Editing a minibinder against a bacterial phasin domain-containing protein

The binder covered a long, mostly helical surface of a bacterial phasin domain-containing protein, where hydrophobic side chains alternate with polar and charged ones. All structures and changes in binding described here were computed, and none was checked by measurement.

Target sequence: MNASVMGNLEDFQSMGKDNVDAMVQSSKILTKGMEDLTRAFFDLAQNSVEQSVAVSQAMLKAKTLKEVTDMQNDLVKKSFDQFVAEGTKLSELSVKVANDAAEPLTSRMNEVASRFSASA

Starting binder, 68 residues: DKKIKVLIVLFNVLKGIFIVFGAIYVFYPLYPGDDESEEKAKKILEEFIEKTLKKFSKLFEEIEEVLN

Structure prediction before any mutation:
């Protein structure tokens, strides 16, 4: 192998290592983001259960059926409003995680494209 | 009156049970493939189940008090 071919091989191996490193970094970001999404999702579920239980406990202490019916209607409305609001936040977190995980890969693609353009 | 009140509360308990199973069902396909991430995800699930069972246990005690 001449020196030019050996130099190209080392550059090619370094580029491959950089791509593998970007994949590892993206995977770590995705794993952390999935943990955050999982925790947020179970927090939503836990809040919904706790709200239902708390209102049910209050219903057991209510003296009239009208009070219980009013509490049930309020619970349904608040649960729906909270589901929409928290679902929106979860969706926004999902997009952020996807973008953050993609960034190392996009950076590598831009670097490769930039080297190709400079070469041309 | 008293029976109707308990029936509405039991309906909300059933709804809570469906939320728990729904969350577990959605979570299961997201289970990570590596040991370290799996342990973290399992811990989150265990905390959720423990908190939920504690809340249901307390509510059932209060239902028994009303019925007695």
């Amino acid at each position: 192998m001449n020196a030019s071919v050996m130099g190209n091989l080392e550059d090619f191996q370094s580029m491959g290592k950089d791509n593998v490193d970007a994949m590892v970094q993206s995977s770590k970001i995705l794993t952390k983001g999935m943990e955050d999404l999982t925790r947020a999702f179970f927090d939503l579920a836990q809040n919904s259960v706790e709200q239902s239980v708390a209102v049910s406990q209050a219903m057991l202490k209510a003296k009239t059926l009208k009070e219980v019916t009013d509490m049930q209607n309020d619970l349904v409305k608040k649960s729906f409003d909270q589901f929409v609001a928290e679902g929106t936040k979860l969706s926004e977190l999902s997009v952020k995680v996807a973008n953050d995980a993609a960034e190392p890969l996009t950076s590598r693609m831009n670097e490769v494209a930039s080297r190709f353009s400079a070469s041309a | 009156d008293k029976k109707i009140k308990v029936l509405i509360v039991l309906f909300n308990v059933l709804k809570g049970i469906f939320i728990v199973f729904g969350a577990i069902y959605v979570f299961y396909p997201l289970y990570p493939g590596d040991d370290e991430s799996e342990e973290k995800a399992k811990k989150i699930l265990e905390e959720f189940i423990e908190k939920t069972l504690k809340k249901f246990s307390k509510l059932f005690e209060e239902i028994e008090e009303v019925l007695n």

Each design was made from the incumbent, the best so far, and compared with it. Residues belong to the binder unless marked as the target's.

1. Carrying K5Y+V20I+F48M, the binder was predicted to bind worse than the start, which stayed the incumbent. On helix 1, K5 had hydrogen-bonded to the backbone of target L60 and A62, while V20 only grazed target V49. On helix 2, F48 had rested against target F42, A45 and Q46. No reliable pose emerged, so any cost of losing the amine or the ring was an inference.

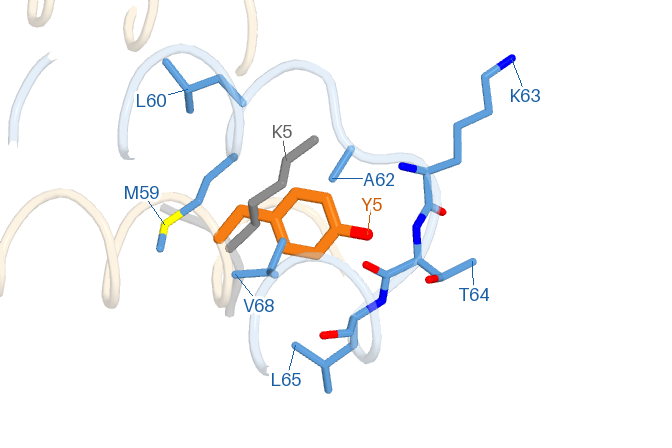
K5Y near target L60, A62 and V68, with the old side chain gray, the new one orange and target residues blue. These views use one predicted model apiece and draw its polar contacts as dashes; the discussion ignores those that don't recur across predictions.

2. Next came V9T+K40H+I63L, which badly hurt predicted binding and was dropped. V9 had nestled against target S56, M59 and L60, I63 had also met target L60, and K40 had brushed target E35. The variant could not be placed confidently. A threonine hydroxyl may have suited that largely nonpolar patch poorly.

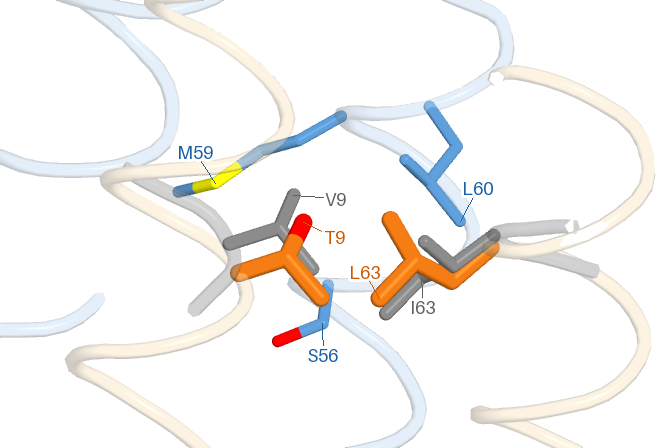
V9T and I63L beside target S56, M59 and L60.

3. Adding I8P+I44M+K51R made modelled binding tighter, and this design became the incumbent. P8 kept contact with target V68 but lost target M59. M44 still lay against target T38, R39 and F42, and R51 against target Q46. Elsewhere, N12 and K15 gained hydrogen bonds to target S56 and S52 respectively, and F48 reached target V49. A23 left target F42, and T52 lost its hydrogen bond to target Q46. The helices may have settled differently, but no single edit could be credited.

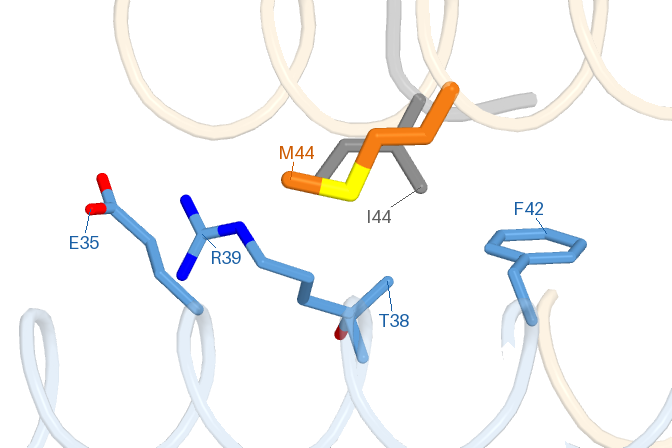
I44M beside target T38, R39 and F42.

4. Once L14A+T52A was made, the computed interaction stayed about the same, and the incumbent stood. Position 14 had no persistent target contact either way. T52 had leaned on target V49, whereas A52 only skimmed target Q46 and V49. F56 picked up target V49, perhaps offsetting the loss of N12's hydrogen bond to target S56.

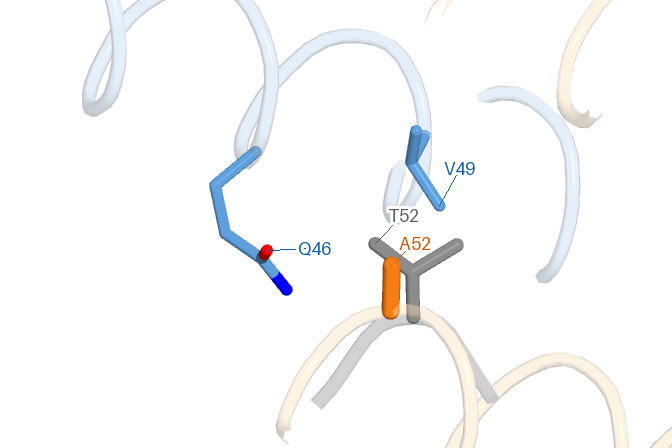
T52A beside target Q46 and V49.

5. Logged L45M+K55W+L59Y; the binder was now predicted to bind far less readily, and the edits were discarded. Along helix 2, L45 had contacted target F42, K55 target E50 and V53, and L59 target S56 and Q57. Two bulky rings might have crowded this face, though there was no dependable pose to show it.

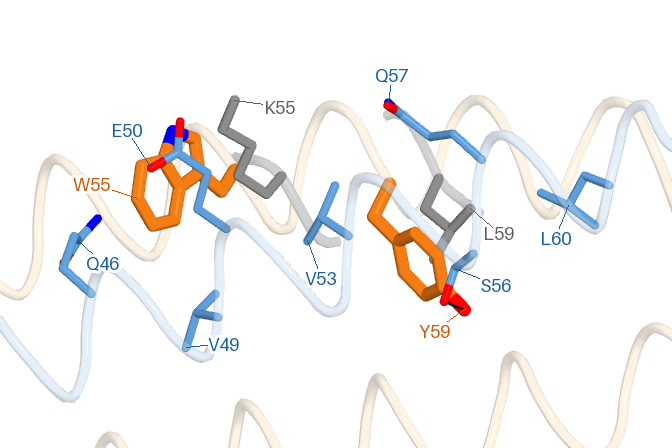
L59Y and K55W near target E50, V53, S56 and Q57.

6. Carrying L30Y+V66R, the binder bound worse in the model, so the incumbent remained. Unlike L30, Y30 engaged the target, hydrogen-bonding to its M34 backbone and T38. R66 kept target L60 and added target K61, and P8 reached target M59. However, K5 lost both its packing and its backbone hydrogen bond with target L60, which may have outweighed the gains.

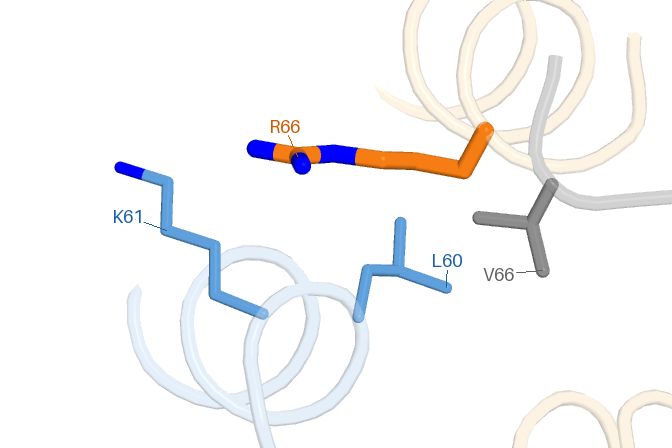
V66R beside target L60 and K61.

7. The next pair was F48Y+I63Y. It greatly hurt predicted binding and was rejected. F48 had sat among target F42, A45, Q46 and V49, and I63 against target L60. The new placement was uncertain, but burying a hydroxyl at 48 or fitting a ring at 63 could have been costly.

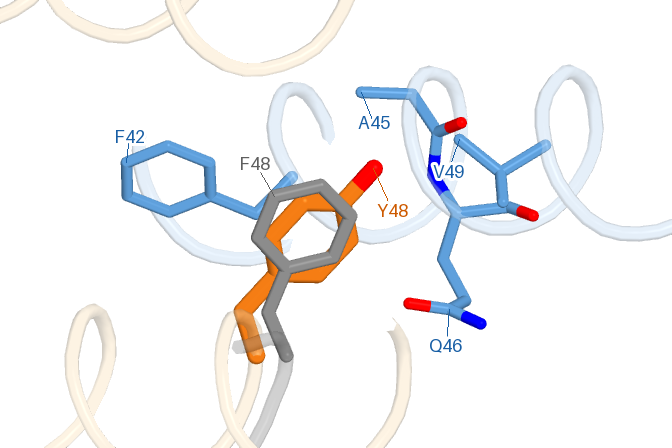
F48Y among target F42, A45, Q46 and V49.

8. Adding I19V+A23S+F48A was expected to make binding far weaker, and the incumbent held. I19 had lightly touched target A45, S48 and V49, and A23 had met target F41. No trustworthy pose was found. Removing the F48 ring plausibly left a hydrophobic gap, although the other edits may have contributed.

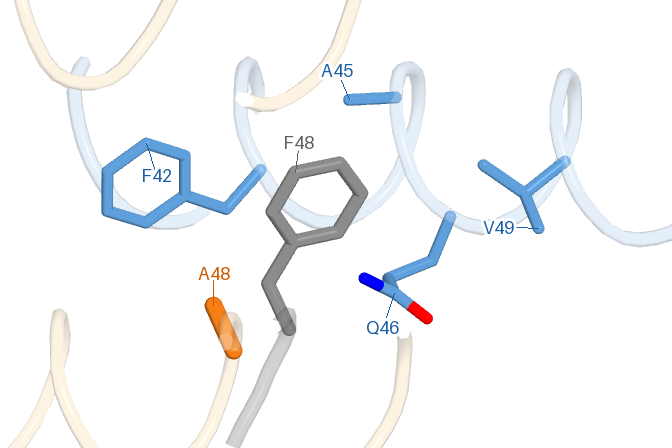
F48A among target F42, A45, Q46 and V49.

9. Once A23R+F27H+L45I was made, the modelled interaction was severely undermined, and the design was set aside. A23, F27 and L45 had together covered target T38, F41 and F42. The variant had no convincing pose. Arginine and histidine probably matched this aromatic patch less well than nonpolar side chains.

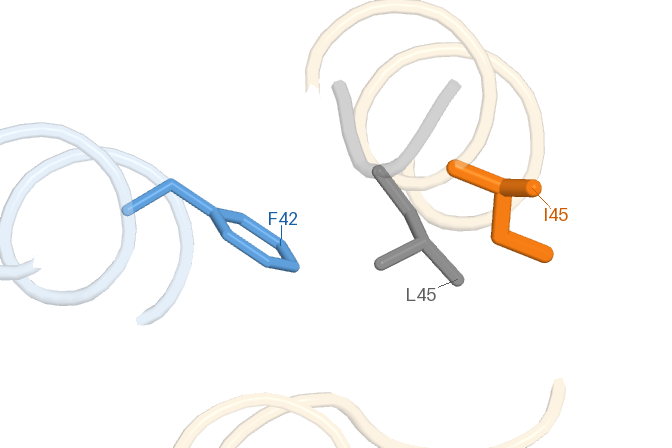
L45I beside target F42, with the variant laid onto the earlier design's pose.

10. Logged I19M+L45E; the binder now bound less readily in the prediction, and neither edit was kept. M19 settled against target S48, which I19 had only grazed. E45 still contacted target F42, but a carboxylate against a phenyl ring likely paid a desolvation cost that leucine avoided.

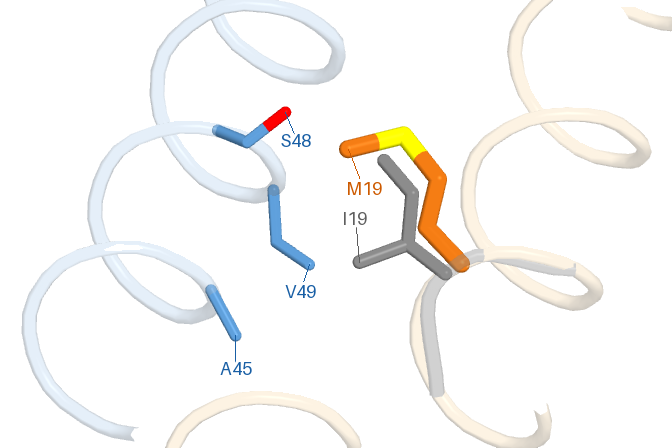
I19M beside target A45, S48 and V49.

11. Carrying N12D+F48W+E62N, the binder was computed to bind far worse than the incumbent, which stayed. N12 had hydrogen-bonded to target S56 and Q72, and E62 to target Q57. Aspartate lacks asparagine's side-chain donor, and tryptophan may have overfilled the space between target F42 and V49. Without a reliable pose, both ideas remained tentative.

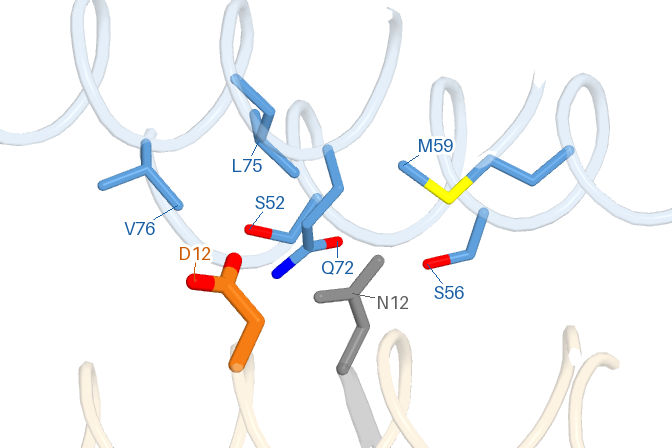
N12D near target S56, M59 and Q72.

12. Next was V20I+T52A+K55L, which helped predicted binding and became the incumbent. Position 20 still made no lasting contact. A52 eased away from target V49 as F56 moved onto it. L55 met target E50 and V53 as lysine had, perhaps complementing the valine better. T52A had been neutral alongside L14A, which hinted at K55L or V20I without isolating either.

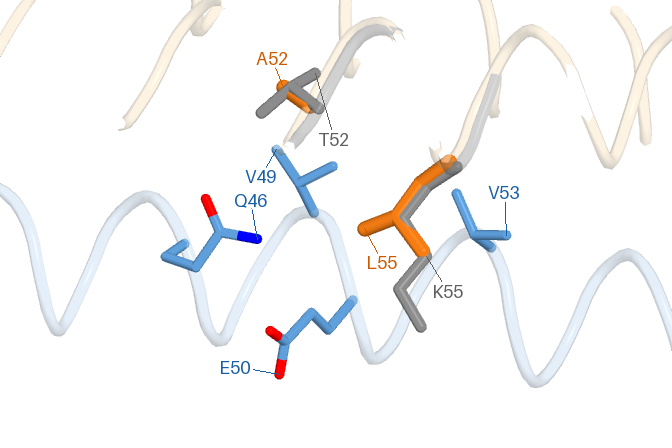
K55L and T52A near target Q46, V49, E50 and V53.

13. Adding K40R+I63K+V66T made computed binding far weaker, and the edits were dropped. K40 had formed a salt bridge with target E35, while I63 and V66 both touched target L60. The pose became unreliable. Since arginine preserves the charge at 40, added polarity around target L60 seemed the likelier cause.

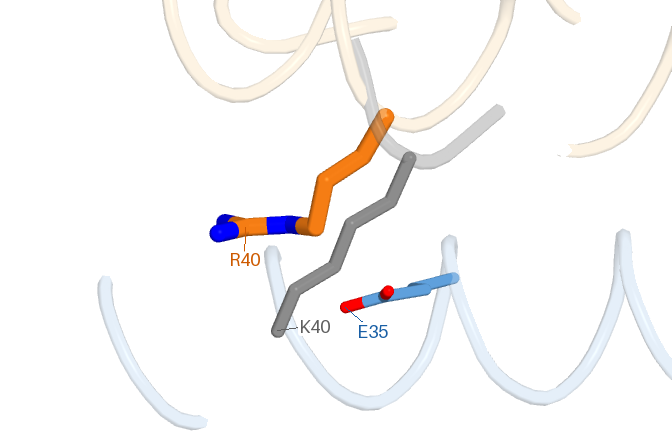
K40R beside target E35.

14. Once M44L+I63A+V66G was made, the predicted interaction was greatly weakened, leaving the incumbent in place. M44 had spanned target T38, R39 and F42, and the other edits cut back the side chains covering target L60. No firm placement resulted. Lost packing and glycine's low helix propensity were both plausible causes.

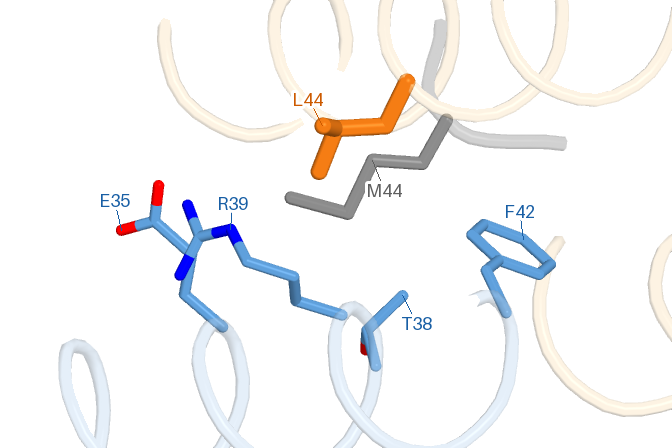
M44L beside target T38, R39 and F42.

15. Logged P8E+V9W; the binder was now expected to bind far less readily, and the pair was discarded. P8 had touched target V68, and V9 had fitted against target S56, M59 and L60. Charge or bulk may have disrupted this patch, but the pose was too uncertain to tell.

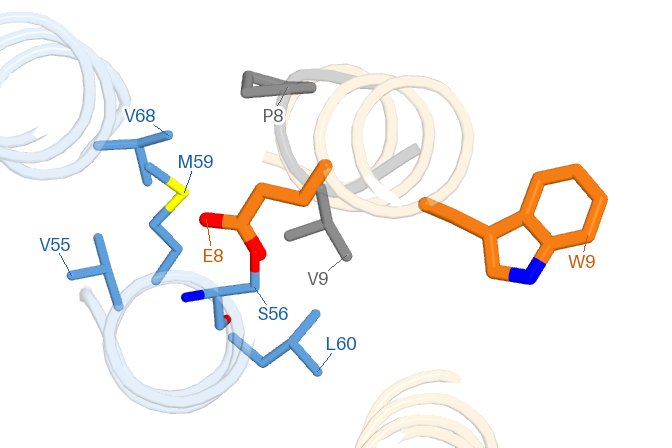
V9W and P8E near target M59, L60 and V68, with the variant laid onto the earlier design's pose.

16. Carrying M44I+R51K+L55K, the binder was predicted to bind worse, so the incumbent stood. All three edits restored starting residues. Positions 44 and 55 kept their partners, but K51 lacked the salt bridge that R51 had by then formed with target E50, and F48 lost target V49. This supported the earlier substitutions as a group.

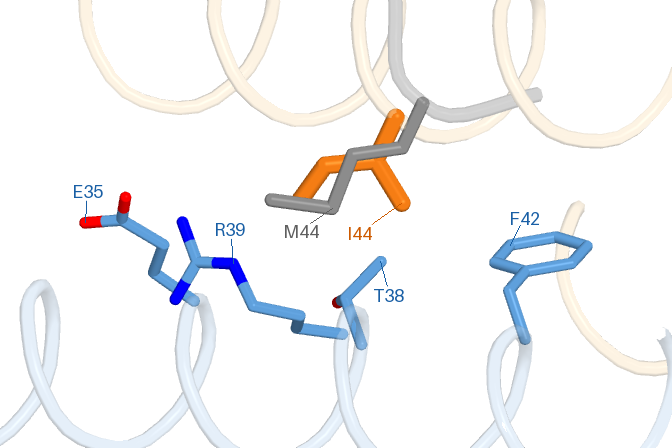
M44I beside target T38, R39 and F42.

17. Then came S37L+F56L, which helped modelled binding and became the incumbent. S37 had merely brushed target T31, whereas L37 lay against target M34 and E35. F56 had covered target V49 and V53, but L56 only skimmed the latter. A52 gained target V49 and P8 gained target M59, while I63 left target L60. The new packing at 37 may have helped, though it was not tested alone.

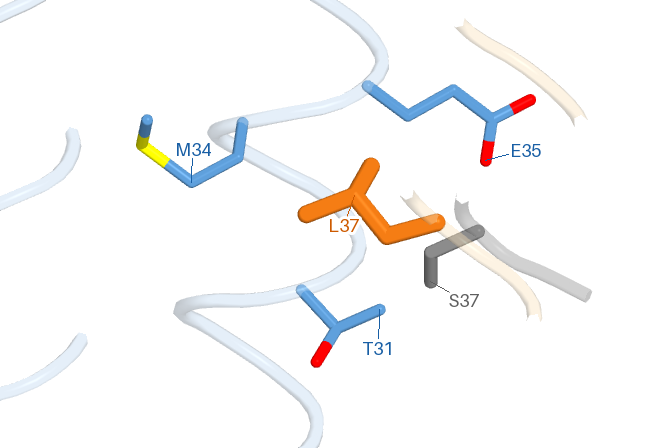
S37L beside target T31, M34 and E35.

18. Adding K3E+L7A+F21E made predicted binding weaker, and the incumbent was retained. None of these helix 1 positions held a stable target contact before or after. I63 regained target L60 and F48 lost target V49, but the contacts did not clearly explain the result.

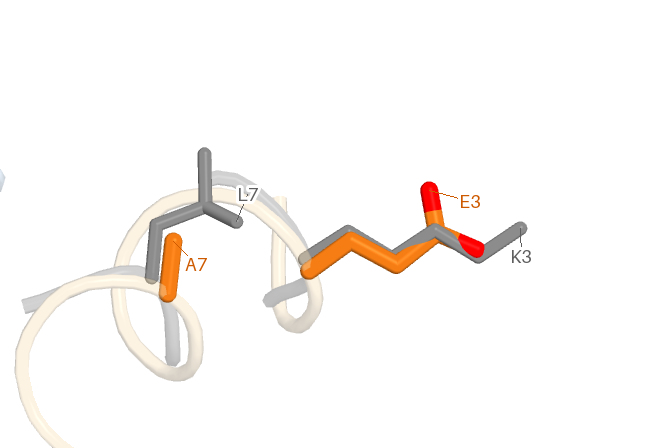
K3E and L7A, with no target residue close enough to be drawn.

Design 17 was the best overall and was predicted to bind far better than the start, with a confidently modelled interface. It carried I8P+V20I+S37L+I44M+K51R+T52A+K55L+F56L.

Final binder: DKKIKVLPVLFNVLKGIFIIFGAIYVFYPLYPGDDELEEKAKKMLEEFIERALKLLSKLFEEIEEVLN

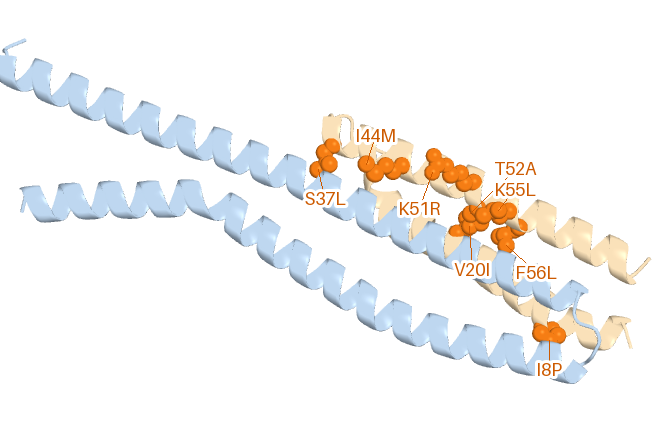
The final complex, with the target pale blue, the binder pale orange and side chains that differ from the start as orange spheres.

The predictions favored a continuous nonpolar face along this target. At its center, F48 met target F42, A45, Q46 and V49, and every design replacing it fared worse, always alongside other edits. F27, M44 and L45 surrounded target F42, L37 reached target M34, and L55 and L59 covered target V53. Compact V9 and V66 suited target L60. Polar side chains completed the interface: K5 donated hydrogen bonds to the target backbone, N12 bonded to target S56 and Q72, K15 to target S52 and S79, and E62 to target Q57, while K40 paired with target E35. Although grouped edits left individual causes uncertain, the predictions argued against charge near target F41 and F42, polar or truncated side chains around target L60, and large rings at binder positions 9, 55, 59 and 63.